# Design review: a nanobody against a barrier-to-autointegration factor-like protein

The starting design was a 124-residue nanobody, modelled against a helical surface of a bilaterian barrier-to-autointegration factor-like protein. All structures and binding outcomes here were computed, not measured.

Target sequence: MTTSQKHRRFCCEPMGDKLVYDLPGIGPVLGGRLQNKGLIRARDVLGRFLILNKDEWKFKSWLRDSCGANAKQQRDCYNCLREWTSNNL

Starting nanobody: DVQLVESGGGLVQPGGSLRLSCAYSGSTSGISWMDWYRQAPGKERELVAGIDIKSDDYADSTNYADSVKGRFTISRDSAKNTVYLQMNSLKPEDTAVYYCNAFVVTDYGAKEYWGQGTQVTVSS

Computed backbone of the complex, before any changes:
């Protein structure tokens, strides 16, 4: 199983008021950088994912440029949002 | 606002080549990505190729649909504010209206701009 417990918990729940730190791949350092840019909640990052048409390449690029996410962090966050939107939208 | 004007479409035989151009103007400093999409009759619009133009300091990052890899090349000339799609080894299934697209990402969201499209027809 390649999915983390954080991933499974996130995808099993409504997004609600979850913070960016609740997204797989987003810890205190990356989350803080996102919040400094006004992206406070997971739904704000979801909004960017949707505006980029769920495009994997664009979303990963945006995440790297916005908070310095490495390849694993980009993949973990992308995979979570892809699964969540597939199940809930 | 960003304005996009495509050119270079036309009729070509299978195996032939065309180069599409997309001239962009207006508030262009915020453009992050430029893409080519295509839409064949009765089909959904699909991504063909994309180019990351956010920085002049690095080699351009590009992305391609599997169906065009090795045949199509996206590139830019930032001095001319133009993105190109070089289409080689064209096949009848490449027949479509090709659209240029620009993504502008801001602190408060993103905006997407589209050209009017240019017809490419691959037929003997």
């Amino acid at each position: 199983m390649t999915t983390s417990q954080k991933h499974r918990r996130f995808c099993c729940e409504p997004m609600g008021d979850k913070l960016v730190y609740d997204l797989p791949g987003i810890g205190p350092v990356l989350g803080g950088r996102l919040q400094n840019k006004g992206l406070i909640r997971a739904r704000d990052v979801l909004g960017r994912f949707l505006i980029l048409n769920k495009d994997e390449w664009k979303f990963k690029s945006w995440l790297r440029d916005s908070c310095g996410a490495n390849a694993k962090q980009q993949r973990d966050c992308y995979n979570c949002l892809r699964e969540w939107t597939s199940n809930n939208l | 606002d960003v304005q996009l004007v495509e050119s270079g479409g036309g009729l070509v035989q299978p195996g032939g080549s065309l180069r599409l151009s997309c001239a962009y103007s207006g508030s262009t400093s915020g453009i992050s990505w430029m893409d080519w999409y295509r839409q064949a009759p009765g089909k959904e619009r699909e991504l063909v190729a994309g180019i990351d133009i956010k920085s002049d300091d690095y080699a351009d990052s590009t992305n391609y649909a599997d169906s065009v890899k090795g045949r199509f090349t996206i590139s830019r000339d930032s001095a001319k504010n133009t993105v190109y799609l070089q289409m080689n080894s064209l096949k009848p299934e490449d027949t479509a209206v090709y659209y240029c697209n620009a993504f502008v990402v801001t602190d408060y969201g993103a905006k997407e701009y589209w050209g009017q499209g240019t017809q490419v027809t691959v037929s003997s």

Residues are numbered sequentially along each chain, not by an antibody scheme.

In CDR1, W33 lay against target L52, W57, K58 and S61, while D35 formed a salt bridge with target K58. In CDR2, D52 and K54 hydrogen-bonded to target S61. K54 also paired with target D65, whose negative charge sat close to that of D52. The binder's D52 and its framework residues S61 and N63 all met target W57.

From CDR3, F103 rested on target L52 and K58, A110 touched target I51, and T106 and D107 made backbone hydrogen bonds with target R48. Each candidate added one mutation to the baseline, the best design up to that point.

## 1. Y108L

Y108L, in CDR3, left predicted affinity about the same. Neither tyrosine nor leucine kept a steady contact with the target, so losing the ring probably cost the interface little. The baseline was unchanged.

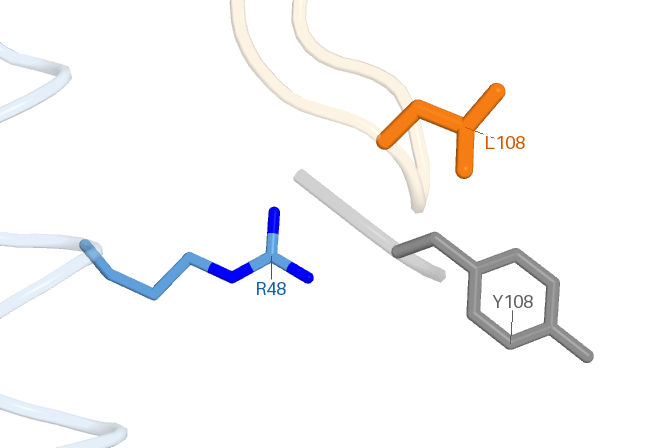
Y108L near target R48, with the old side chain gray, the new one orange and target residues blue. Only one of the repeated predictions is pictured each time, with dashes for its possible hydrogen bonds; only those that persist from model to model count as bonds in the text.

## 2. D107S

The CDR3 mutation D107S made no real difference to predicted binding. Aspartate's backbone hydrogen bond with target R48 gave way to a glancing contact, suggesting that neither the bond nor the charge mattered much. D107 stayed.

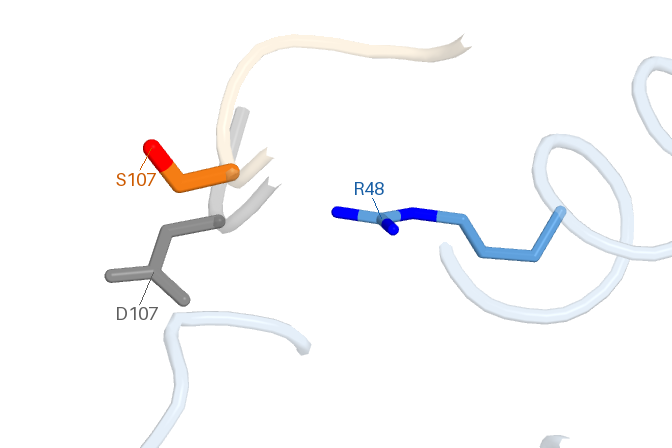
D107S with target R48.

## 3. A110F

With A110F, also in CDR3, the nanobody was predicted to bind worse. Alanine's methyl group had sat against target I51, whereas the phenylalanine variant could not be placed reliably. The ring may have been too bulky for that spot, and it was not kept.

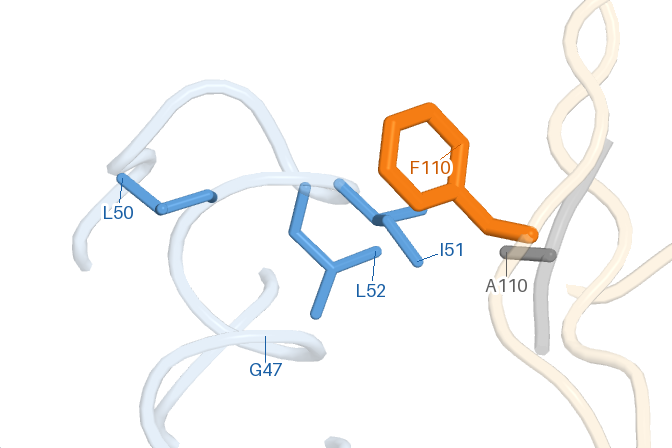
A110F laid onto the earlier design's pose, with target G47, L50, I51 and L52.

## 4. W33F

Predicted affinity rose with W33F in CDR1. Phenylalanine met the same target residues as tryptophan, L52, W57, K58 and S61, so the contacts alone do not explain the gain. A smaller aromatic ring may fit more comfortably among them. This candidate became the baseline.

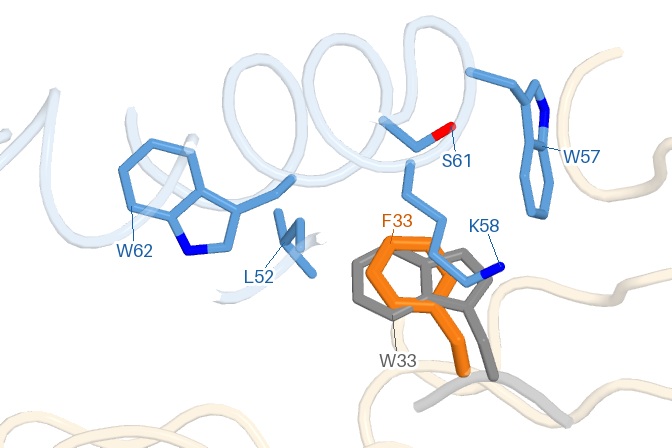
W33F among target L52, W57, K58, S61 and W62.

## 5. F33P

F33P, at the same position, came out far behind in the prediction. The ring's packing against target L52, W57, K58 and S61 was gone, and no dependable pose emerged. Proline offers much less surface and constrains the backbone, and either could have been responsible. F33 was retained.

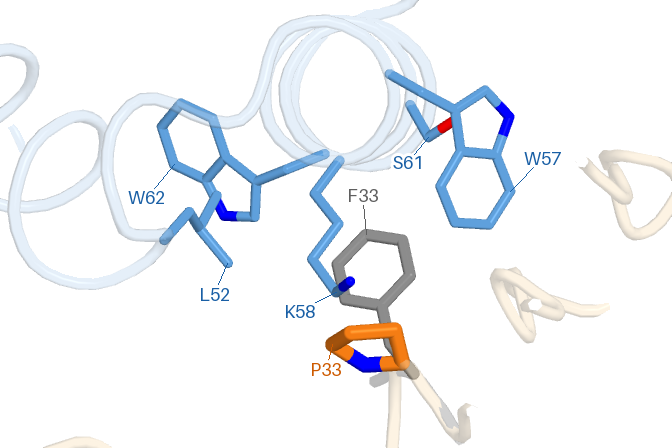
F33P laid onto the earlier design's pose, with target L52, W57, K58, S61 and W62.

## 6. E112A

The modelled interaction got much weaker with E112A in CDR3. Glutamate had only grazed target N53, yet the alanine variant found no convincing placement. So slight a contact does not account for the loss, and the mutation was dropped.

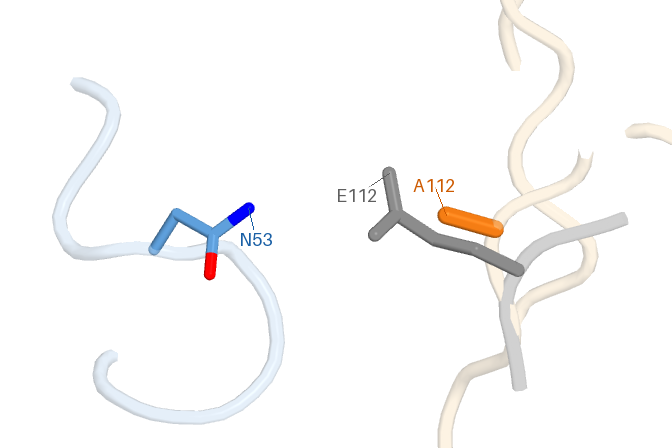
E112A near target N53.

## 7. G50P

G50P, in CDR2, was predicted to diminish binding sharply. Glycine had been in faint contact with target W57, and with proline the binding arrangement became uncertain. Proline may have distorted the backbone or crowded a tight space. The baseline stood.

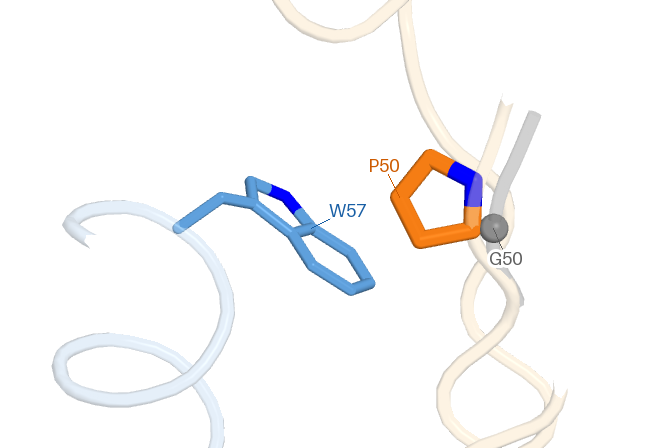
G50P beside target W57.

## 8. D107E

Lengthening the CDR3 acid through D107E left the prediction essentially level. In this baseline, D107 formed a salt bridge with target R48, which glutamate only brushed. As with serine, loosening the contact had little apparent cost. Aspartate remained.

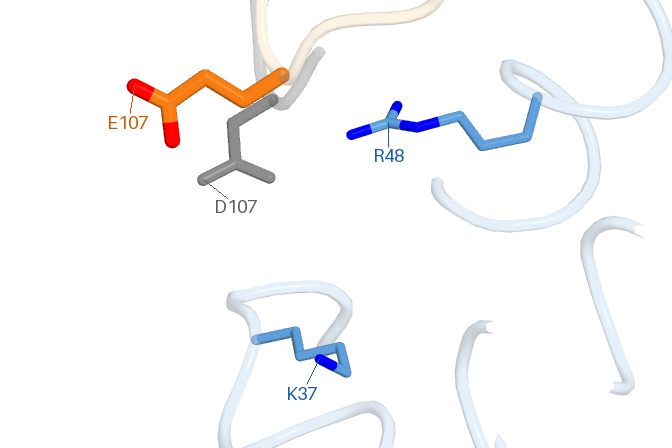
D107E with target K37 and R48.

## 9. D52W

Predicted affinity fell steeply with D52W in CDR2. Aspartate had lain against target W57 and formed a salt bridge with target R64, though close to the like-charged target D65. Tryptophan instead contacted target S61, W62 and D65, and the binder's Y58 also reached D65.

The new packing and the relief of charge repulsion apparently could not offset the lost salt bridge or the strain of fitting a large ring. D52 was kept.

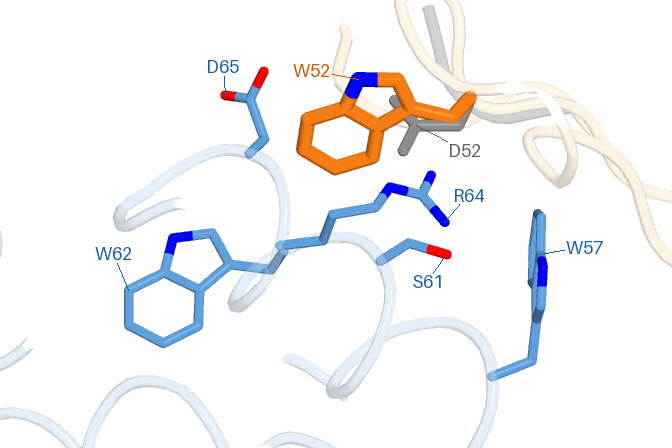
D52W with target W57, S61, W62, R64 and D65.

## 10. F103R

The CDR3 candidate F103R was predicted to bind far worse. Phenylalanine had covered target I51, L52 and K58, while arginine yielded no trustworthy pose. A positive charge probably suited neither the two hydrophobic residues nor the neighboring lysine. The baseline did not change.

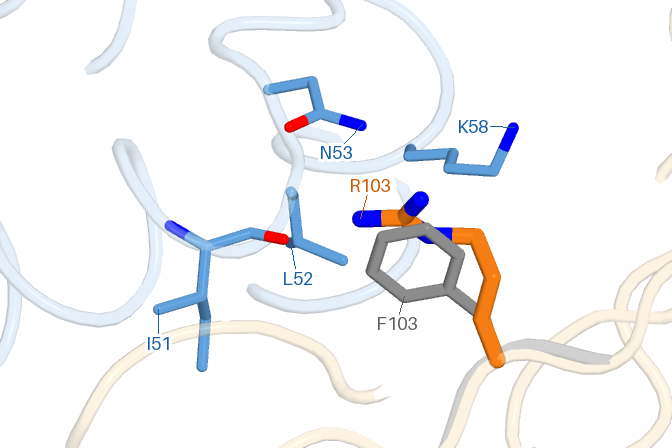
F103R laid onto the earlier design's pose, with target I51, L52, N53 and K58.

## 11. E112G

E112G, in CDR3, came out behind in the prediction, though by less than alanine had. The marginal contact with target N53 disappeared, which again explains little. Glutamate might support the loop's shape or contribute through longer-range electrostatics. It stayed in place.

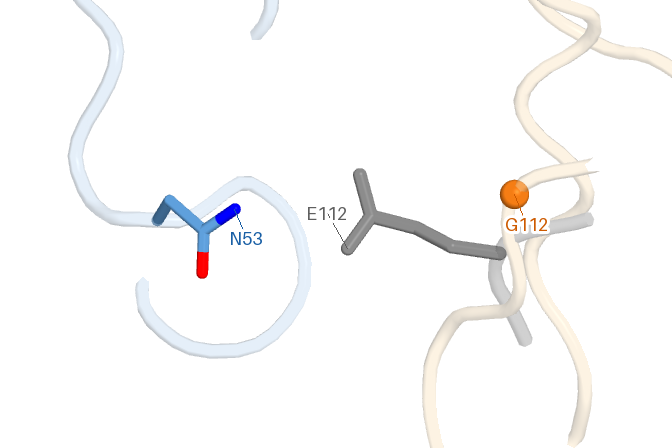
E112G near target N53.

## 12. G50L

With G50L in CDR2, the modelled interaction weakened greatly. Glycine's light touch on target W57 gave way to a complex that could not be modelled with confidence. Taken with proline, this suggested little room for a side chain here, so glycine was retained.

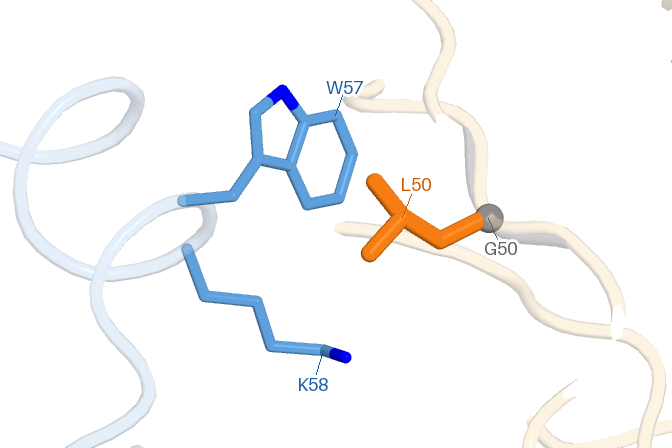
G50L laid onto the earlier design's pose, with target W57 and K58.

## 13. D35T

D35T, in CDR1, brought a large fall in predicted affinity. Neutral threonine could not replace the salt bridge to target K58, and the variant had no well-defined pose. That charge pair likely helped anchor the nanobody. D35 was kept.

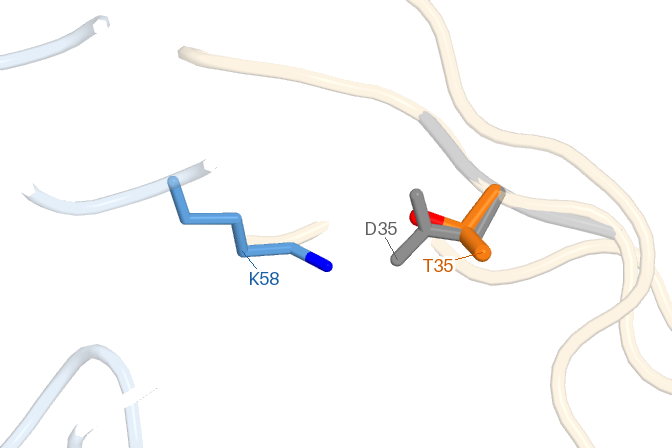
D35T laid onto the earlier design's pose, with target K58.

## 14. F103I

F103I was predicted to diminish binding, although less than arginine at this CDR3 position. Isoleucine held on to target L52 and K58 but lost target I51. Hydrophobicity alone seemed insufficient without the ring's reach, and F103 stayed.

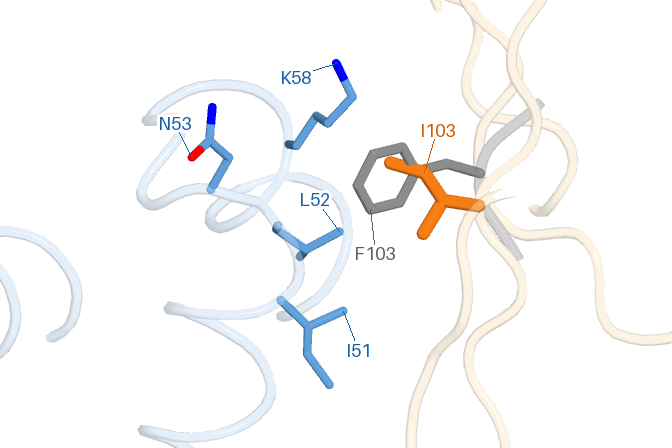
F103I with target I51, L52, N53 and K58.

## 15. V105L

V105L, in CDR3, came out ahead in the prediction. Valine had only skimmed target R48, I51 and L52, whereas the longer leucine settled against L52. That firmer hydrophobic contact apparently outweighed the binder's A110 losing its hold on target I51. The mutation joined W33F in the baseline.

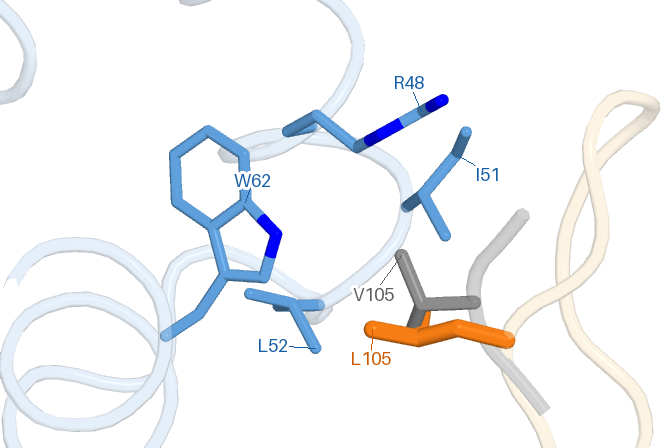
V105L with target R48, I51, L52 and W62.

## 16. L105F

L105F, at the same site, was predicted to boost binding further. Where leucine had engaged only target L52, phenylalanine spanned target R48, I51, L52 and W62. A broad ring plausibly suited this patch of aliphatic and aromatic surface.

Other binder residues adjusted too. F33 picked up contact with target L52, D52 gained a hydrogen bond to target S61, and F103 gained target I51 while leaving target K58. This became the new baseline.

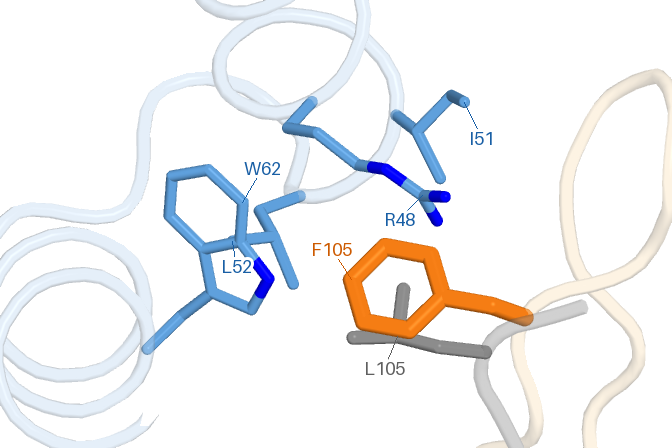
L105F with target R48, I51, L52 and W62.

## 17. F103L

The modelled interaction got weaker with F103L in CDR3. Phenylalanine had pressed against target I51 and L52, but leucine made only slight contact with L52. Like isoleucine, it seemed unable to cover the ring's footprint, and it was not adopted.

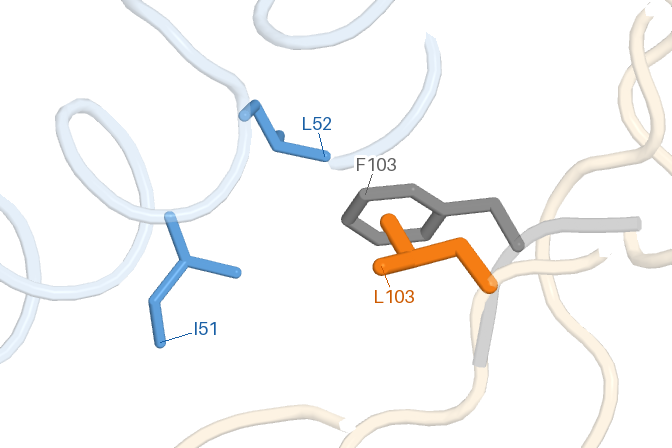
F103L with target I51 and L52.

## The final design

The best design was candidate 16, which differed from the start by W33F and V105F, the latter reached through leucine. It was predicted to bind far better than the starting nanobody, with a confidently modelled interface.

Final nanobody: DVQLVESGGGLVQPGGSLRLSCAYSGSTSGISFMDWYRQAPGKERELVAGIDIKSDDYADSTNYADSVKGRFTISRDSAKNTVYLQMNSLKPEDTAVYYCNAFVFTDYGAKEYWGQGTQVTVSS

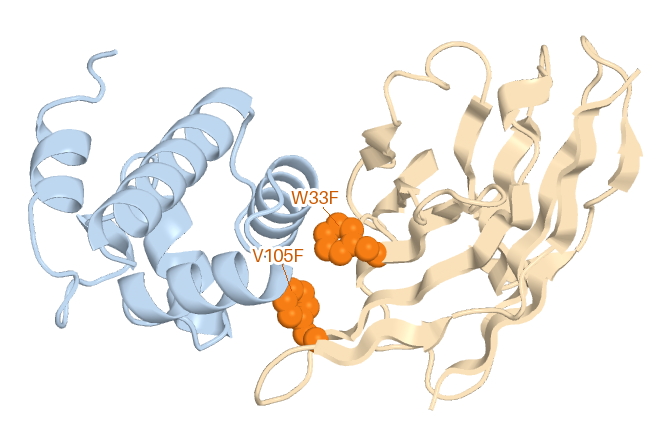
The whole final complex, with the target pale blue, the binder pale orange and the side chains that differ from the start as orange spheres.

## What this target wants from a binder

The predictions favored three phenylalanines gathered around target L52. F33 also covered target W57, K58 and S61, F103 reached target I51, and F105 extended across target R48, I51 and W62. Size appeared to need matching to each site: phenylalanine did better than tryptophan at 33, and better than the smaller aliphatic residues tried at 103 and 105.

They also favored two aspartates, D35 paired with target K58 and D52 paired with target R64 and hydrogen-bonded to target S61. The binder's Y58 added packing against target R64, and its framework S61, T62 and N63 engaged target W57, though none of these four was varied.

The modelled results argued for keeping G50 and E112 despite their faint contacts, and against proline at 33, a neutral threonine at 35, a positive charge at 103, and bulky rings at 52 or 110. Binder positions 107 and 108 tolerated the substitutions tried but offered no predicted gain.